Shaping a minibinder against Bacillus subtilis YqaB

YqaB is an uncharacterized protein from Bacillus subtilis, and the sequence used here may be one domain of it. The site consists of several strands, their adjoining loops and a neighbouring helical surface.

Target sequence: MRYTNSHLEDWIENLYKKIDITEPEQINFERIAEALDIRLSFKPVTSFALKHSGIYNICLDSRKSRTEQWYDFAHEFCHIYRHEGDKKTMPATWTDYLDWQSNYFTYHFCIPTCMLRNINLPYIQSHAIENVAWLFKVSPSFAKKRLSIYYRKLTQHLFSQTVTGNLCPPFL

Starting binder, 76 residues: DVVEMLHDADAILVGGKNSTESIFEQVIKILINDPNTSPEIRKKVNELIEQYKKASSDKEKRRIASQGLALLLGLN

This is the structural model for those sequences.
Amino acid sequence: MRYTNSHLEDWIENLYKKIDITEPEQINFERIAEALDIRLSFKPVTSFALKHSGIYNICLDSRKSRTEQWYDFAHEFCHIYRHEGDKKTMPATWTDYLDWQSNYFTYHFCIPTCMLRNINLPYIQSHAIENVAWLFKVSPSFAKKRLSIYYRKLTQHLFSQTVTGNLCPPFL
Amino acid sequence: DVVEMLHDADAILVGGKNSTESIFEQVIKILINDPNTSPEIRKKVNELIEQYKKASSDKEKRRIASQGLALLLGLN
């Protein structure tokens, strides 16, 4: 099934490849932090990111569950990357800016397209949600939202090709 | 709201969900209530509290809060 990655999806794929994380089972935010030279701490405060003496720190809220800390890690990492982007060229388009919004980033960072497209997803929606939630260590509601984004984009791609007369009608 | 997101990006190192004041209060409570907090750190915390009270801009408040976060993490 043909799918065209956005800039964000390509960037996330390249990041995971660079740090040798290619399967959902390998995703571990401590491993990601170590590979990216991000210092991790756990304290009973709202999660935050801090740059100090040239070193990035992510402090995760120790009162939260591991799943919630995973979302917080992705959220704070997005802030770190945007901080580096402020030293470089800003996003070129409004679409690029929306892709880098913390919540949208978090869905794609926690459930990367490059890994999602390689999963043989059950036809039954509730089973697909359950499988993705289990594999990527996220809640069913988080997995459901991510899958809706994935399938909506897949349907738009197929519809675009159908308008040109090349491929099958969109799935819906 | 694009402008608001860009201003939040300037403070990316100080949590995205909570206000600077809320984060600072949390840090102060932890450092003061921890019996292992050294007298030296307690003095620094009290100095930050006084600086925060006197601060007139959001940028200055964020800078002071960031110093408190560094103390919480044991950074110099």
């Amino acid at each position: 099934m043909r799918y065209t990655n956005s800039h964000l999806e390509d960037w996330i794929e390249n990041l995971y490849k660079k740090i040798d994380i290619t399967e959902p089972e390998q995703i571990n935010f401590e491993r990601i932090a170590e590979a990216l030279d991000i210092r991790l701490s756990f304290k009973p405060v709202t999660s935050f990111a801090l740059k100090h003496s040239g070193i990035y720190n992510i402090c995760l809220d120790s009162r939260k569950s591991r799943t919630e800390q995973w979302y917080d890690f992705a959220h704070e990492f997005c802030h770190i990357y945007r901080h580096e982007g402020d030293k470089k060229t800003m996003p070129a388009t409004w679409t690029d800016y929306l892709d880098w919004q913390s919540n949208y980033f978090t869905y794609h960072f926690c459930i990367p397209t490059c890994m999602l497209r390689n999963i043989n997803l059950p036809y039954i929606q509730s089973h697909a949600i359950e499988n993705v939630a289990w594999l990527f260590k996220v809640s069913p509601s988080f997995a459901k939202k991510r899958l809706s984004i994935y399938y909506r984009k897949l349907t738009q791609h197929l519809f675009s090709q159908t308008v040109t007369g090349n491929l099958c009608p969109p799935f819906l | 709201d694009v402008v608001e997101m860009l201003h939040d990006a300037d403070a990316i190192l100080v949590g995205g969900k909570n206000s600077t004041e809320s984060i600072f209060e949390q840090v102060i409570k932890i450092l003061i209530n921890d019996p292992n907090t050294s007298p030296e750190i307690r003095k620094k915390v009290n100095e930050l509290i006084e600086q925060y009270k006197k601060a007139s801009s959001d940028k200055e408040k964020r800078r002071i809060a960031s110093q408190g976060l560094a103390l919480l993490l044991g950074l110099n």

At the start, binder V14 pairs its backbone with target A49, and binder K17 forms a salt bridge with target D72. Q26 and I30 in the binder's second helix meet the target loop from P44 to T46, while L69 and L73 in its fourth helix rest against target F48.

All structures and effects on binding are computed, not measured, and reflect how a structure prediction model rates the interface. Each round makes substitutions in the current lead, the best binder so far.

Round 1 changes V to L at position 2 and A to N at position 70. The variant is far inferior by the score. Binder L2, in the first helix, gains contact with target M90, and N70, in the fourth, hydrogen-bonds to target H52. However, the binder shifts and loses its bonds to target A49 and D72.

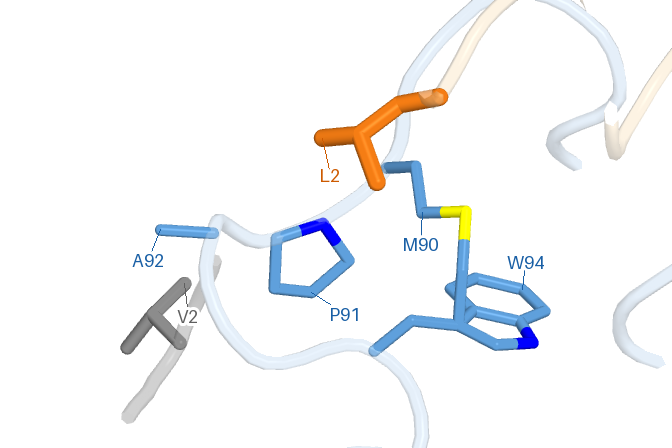
V to L at position 2 near target M90 and W94, with the old side chain gray, the new one orange and target residues blue. Only one of the repeated predictions is pictured each time, with dashes for its possible hydrogen bonds; the description keeps to bonds found in a majority of the models.

Round 2 combines M to F at position 5, L to P at position 13 and L to I at position 69. It underperforms in silico. The binder sits differently, with F5 reaching target F48 and I69 losing target L50. Proline lacks a backbone NH and may distort the binder's strand, although its effect is not isolated.

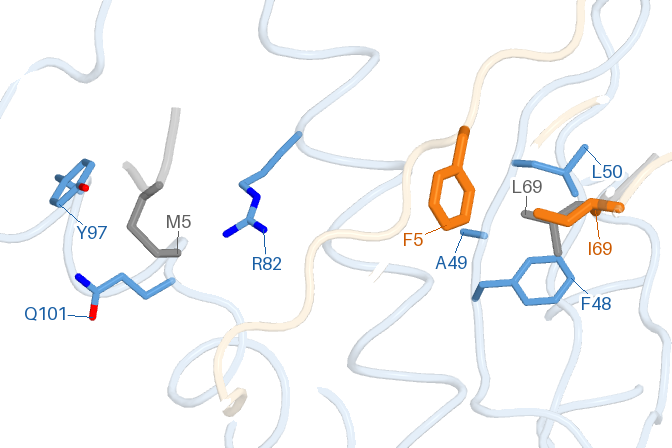
L to I at position 69 and M to F at position 5, with target F48 and L50.

In round 3, I to S at position 12 and Q to L at position 26 give a design far inferior by the score. In a different pose, binder S12 lies near target D96 instead of A49 and H83. Binder L26 still touches target V45 but cannot make glutamine's hydrogen bonds to T46.

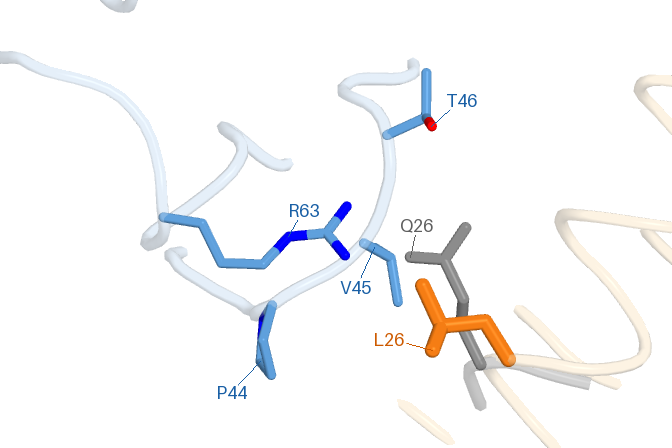
Q to L at position 26, with target V45, T46 and R63.

Round 4 introduces G to K at position 15, Q to W at position 26 and L to M at position 73. It underperforms heavily in silico. Binder K15 only grazes the target, while W26 and M73 both meet target F48 in a shifted pose. The hydrogen bonds from position 26 to target T46 disappear again, suggesting that added bulk does not replace them.

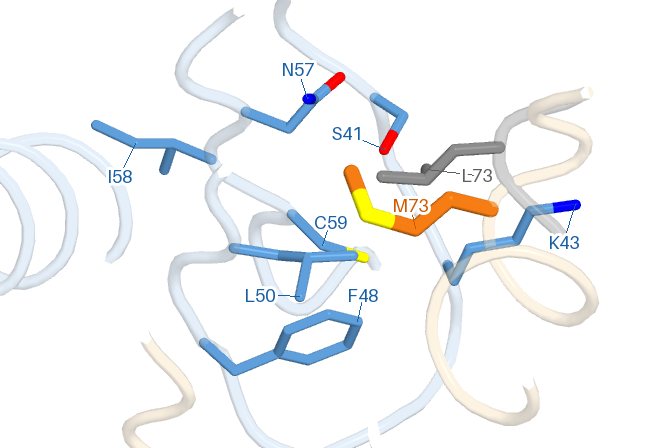
L to M at position 73, with target F48, L50, N57 and C59.

Round 5 changes A to L at position 9, L to N at position 13 and I to W at position 30. The score is about the same. Binder L9 and N13 make only glancing contact, and W30 trades target V45 for K43. The pose shifts away from the bonds to target A49 and D72, perhaps offset by new backbone pairing with target S53.

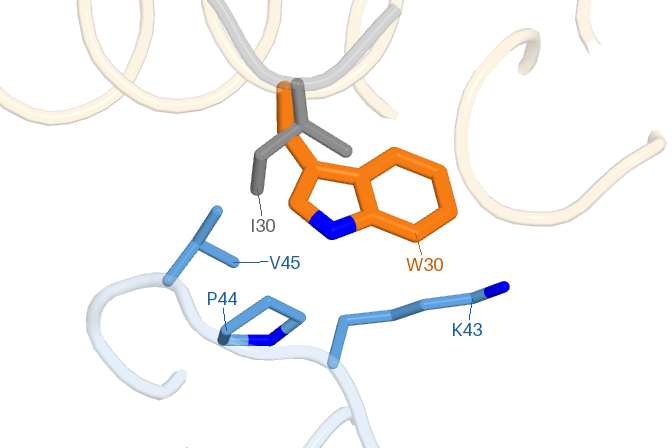
I to W at position 30, with target K43, P44 and V45.

Round 6 makes L to V at position 6, D to Q at position 8 and N to T at position 76. It performs on a par with the current lead in silico. Binder V6 finds target H79 and I80, Q8 remains free, and T76 loses a backbone hydrogen bond to target H52. The binder moves here too, with gains and losses apparently balancing.

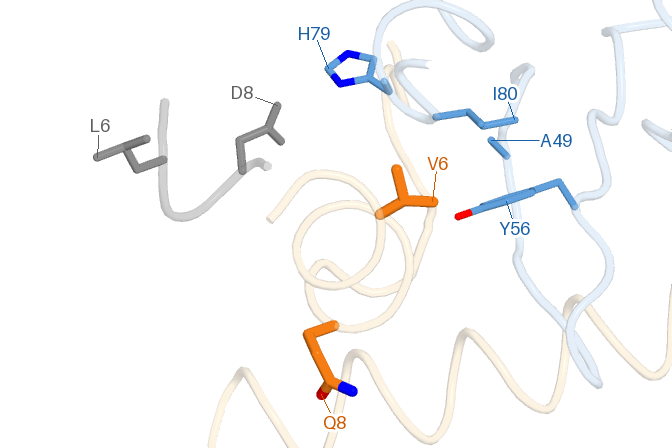
L to V at position 6 and D to Q at position 8, with target H79 and I80.

Round 7 joins I to E at position 12, L to W at position 13 and I to W at position 30. The result is inferior by the score. Binder E12 gains hydrogen bonds to target K51 and H83, W13 remains as loosely engaged as leucine, and W30 again exchanges target V45 for K43. Binder L73 loses target K43, but no single substitution can be blamed.

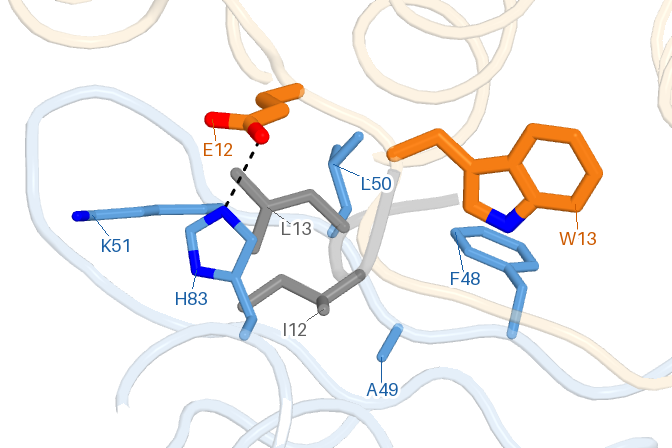
I to E at position 12 and L to W at position 13, with target F48, K51 and H83.

Round 8 changes only Q to L at position 26, and it underperforms by a wide margin in silico. Contact with target V45 survives, but the hydrogen bonds to the side chain and backbone of target T46 vanish, as does the salt bridge to target D72. Glutamine's amide probably holds the second helix against this loop in a way that a nonpolar side chain cannot.

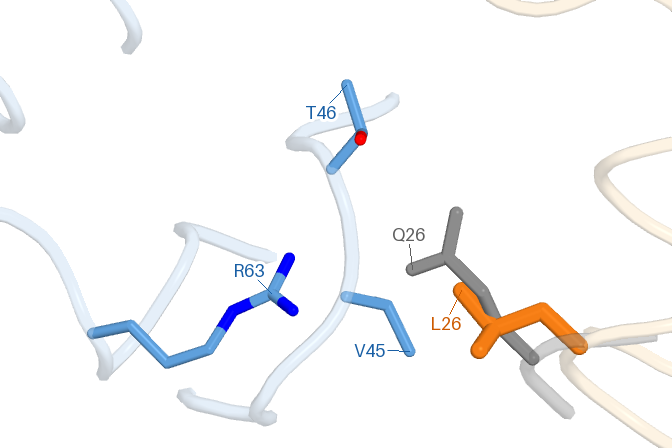
Q to L at position 26, beside target V45, T46 and R63.

Round 9 makes I to E at position 12 alone. It outperforms the starting design in silico and becomes the current lead. Where isoleucine only brushed the target, E12 pairs its backbone with target K51 and both touches and hydrogen-bonds to target H83. Binder V14 also settles against target L50, Y56 and H79. A carboxylate suits a histidine partner and may help seat the whole strand. The companion substitutions in round 7 evidently outweighed this benefit.

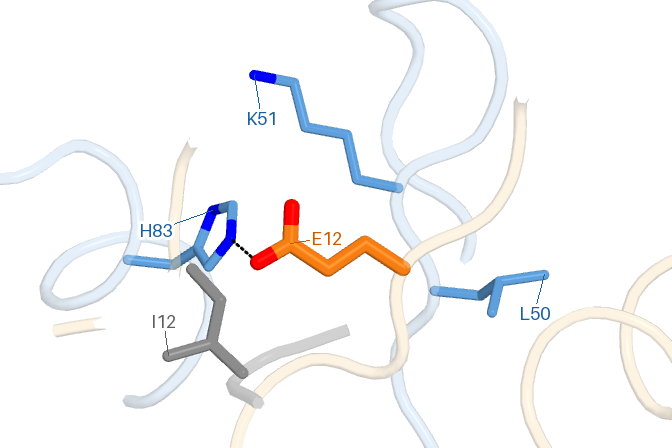
I to E at position 12, with target L50, K51 and H83.

Round 10 changes D to L at position 8, A to S at position 9 and I to V at position 28. The design is slightly superior by the score, and all three are kept. None of these helical positions has a lasting target contact before or after, so contacts do not explain the gain.

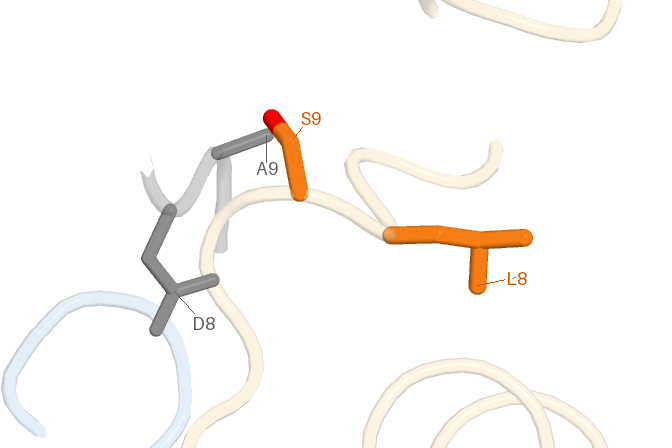
A to S at position 9 and D to L at position 8, with no target residue close enough to draw.

In round 11, V to L at position 14 and L to M at position 73 leave the score essentially level and are not kept. Binder L14 preserves the pairing with target A49 but loses target L50 and H79, while binder M73 adds target S41. These side chains rearrange the packing without a predicted benefit.

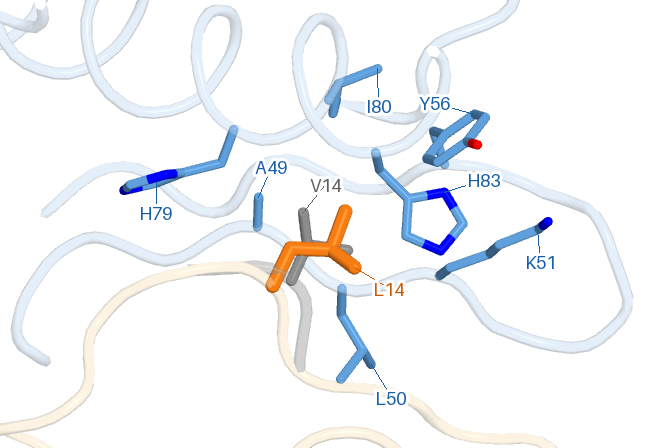
V to L at position 14, with target A49, Y56, I80 and H83.

Round 12 pairs N to G at position 18 with L to M at position 69. It slightly outperforms the current lead in silico and replaces it. Binder G18 gives up a hydrogen bond to target T46, and M69 keeps leucine's contacts with target F48 and L50. New backbone hydrogen bonds link binder G15, G16 and K17 to target A49, E76 and S47, respectively. Glycine's flexibility may let this segment lie closer, though methionine could also contribute.

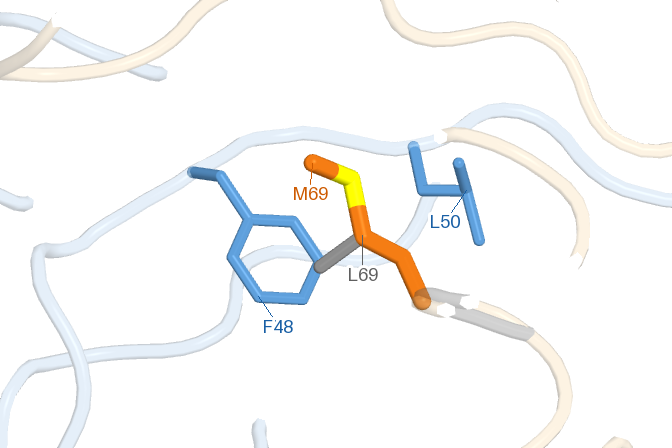
L to M at position 69, with target F48 and L50.

Round 13 changes G to Y at position 15. It roughly ties in silico, so glycine stays. The ring reaches target H75 and H79, but binder G16 loses its bond to target E76, which may cancel the gain.

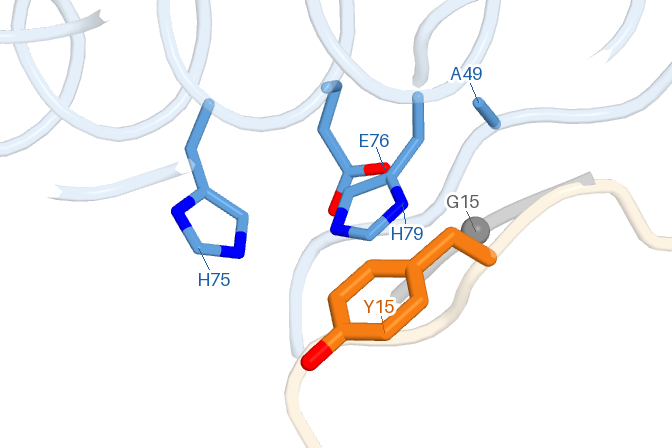
G to Y at position 15, with target H75, E76 and H79.

Round 14, M to Y at position 69 with L to E at position 73, is slightly inferior by the score. Binder Y69 retains target F48 and L50. Binder E73 hydrogen-bonds to target S41 but loses target K43 and C59, and its charge may fit poorly beside target F48. Binder E12 also loses its hold on target H83.

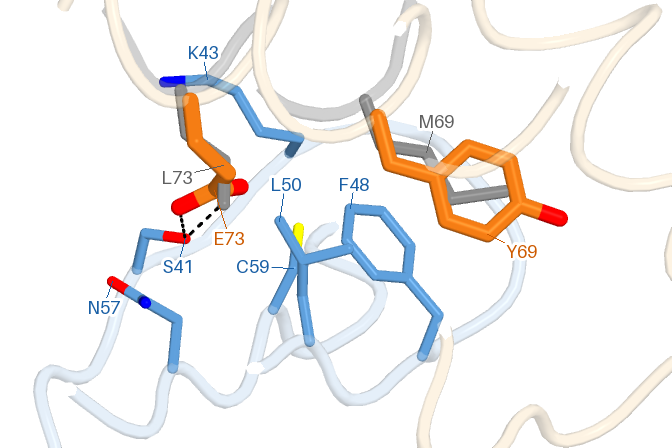
L to E at position 73 and M to Y at position 69, with target S41, F48 and L50.

Round 15 changes I to P at position 32 and L to M at position 75. The pair underperforms in silico. Position 32 has no lasting target contact either way, but proline may disrupt the second helix. Binder M75 also loses leucine's packing against target H52.

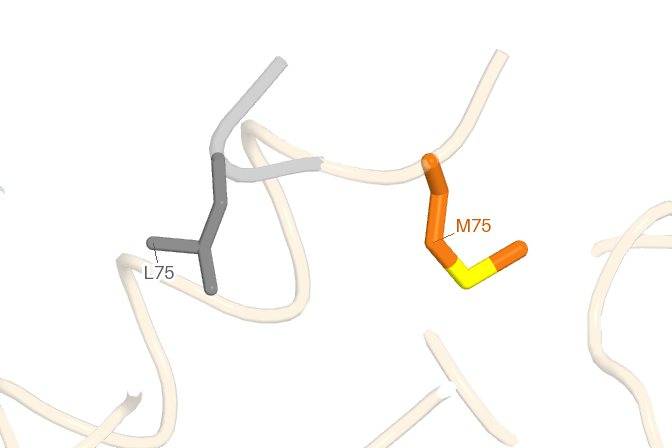
L to M at position 75, with no target residue close enough to draw.

Round 16 makes E to I at position 12 and M to W at position 69. By the score, it is inferior. Binder I12 keeps the backbone pairing with target K51 but loses target H83, while W69 still meets target F48 and L50. Together with round 9, this points to the value of glutamate's side chain, although tryptophan may share responsibility.

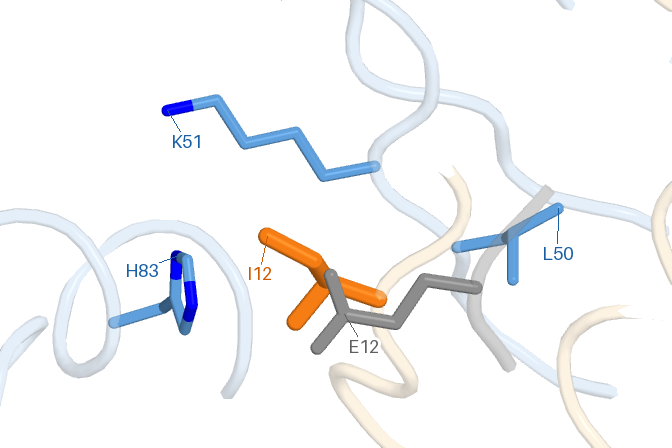
E to I at position 12, with target K51 and H83.

In round 17, H to D at position 7 makes little difference to the score and is not kept. The hydrogen bond to target H52 comes from the binder's backbone and persists, which probably explains the tolerance.

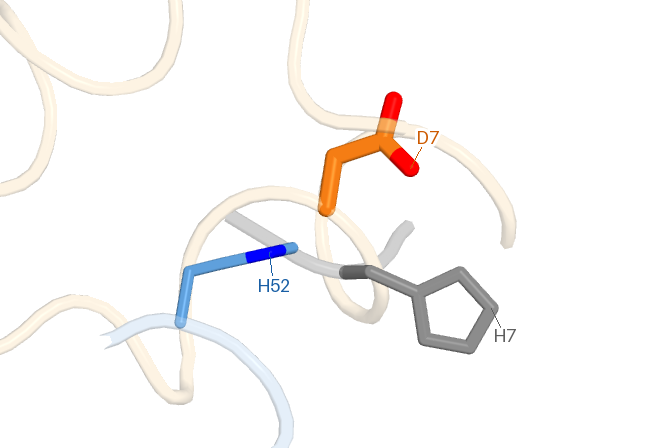
H to D at position 7, with target H52.

Round 18 combines K to Q at position 17 with M to V at position 69. It roughly matches the current lead in silico without replacing it. Binder Q17 exchanges the salt bridge to target D72 for side-chain hydrogen bonds to target H75 and E76, keeping its backbone paired with target S47. The smaller V69 still reaches target F48 and L50.

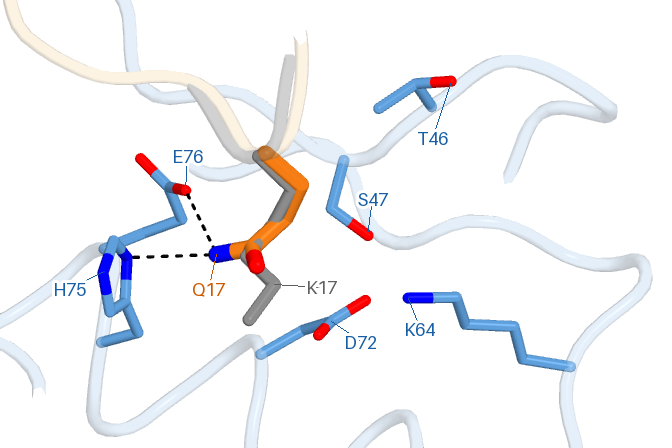
K to Q at position 17, with target S47, D72, H75 and E76.

The best design is the one from round 12, far superior to the start by the score and with a confidently predicted interface. Its new residues are L8, S9, E12, G18, V28 and M69.

Final binder: DVVEMLHLSDAELVGGKGSTESIFEQVVKILINDPNTSPEIRKKVNELIEQYKKASSDKEKRRIASQGMALLLGLN

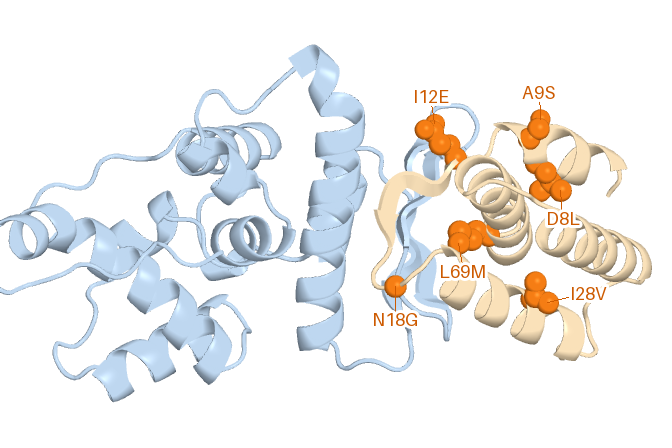
The whole final complex, with the target pale blue, the binder pale orange and side chains that differ from the start as orange spheres.

The predictions favor a binder whose backbone, from positions 12 to 17, pairs with target K51, A49 and S47. Two polar side chains have the clearest support: glutamate at position 12 for target H83, and glutamine at position 26 for target T46. Valine at position 14 fits between the target's strand and helix, and enlarging position 14 or 15 brings no predicted gain. Position 17 appears to accept lysine or glutamine, and glycine at position 18 accompanies fuller backbone pairing.

Around this core, the modelled interface favors nonpolar side chains: binder I30 on target P44 and V45, binder M69 and L73 around target F48, and binder L75 on target H52. Position 69 keeps contact with target F48 across many side-chain sizes. The predictions argue most strongly against a hydrophobic residue at position 26. Less certainly, because these substitutions came with others, they discourage proline in the strand or second helix and a negative charge at position 73.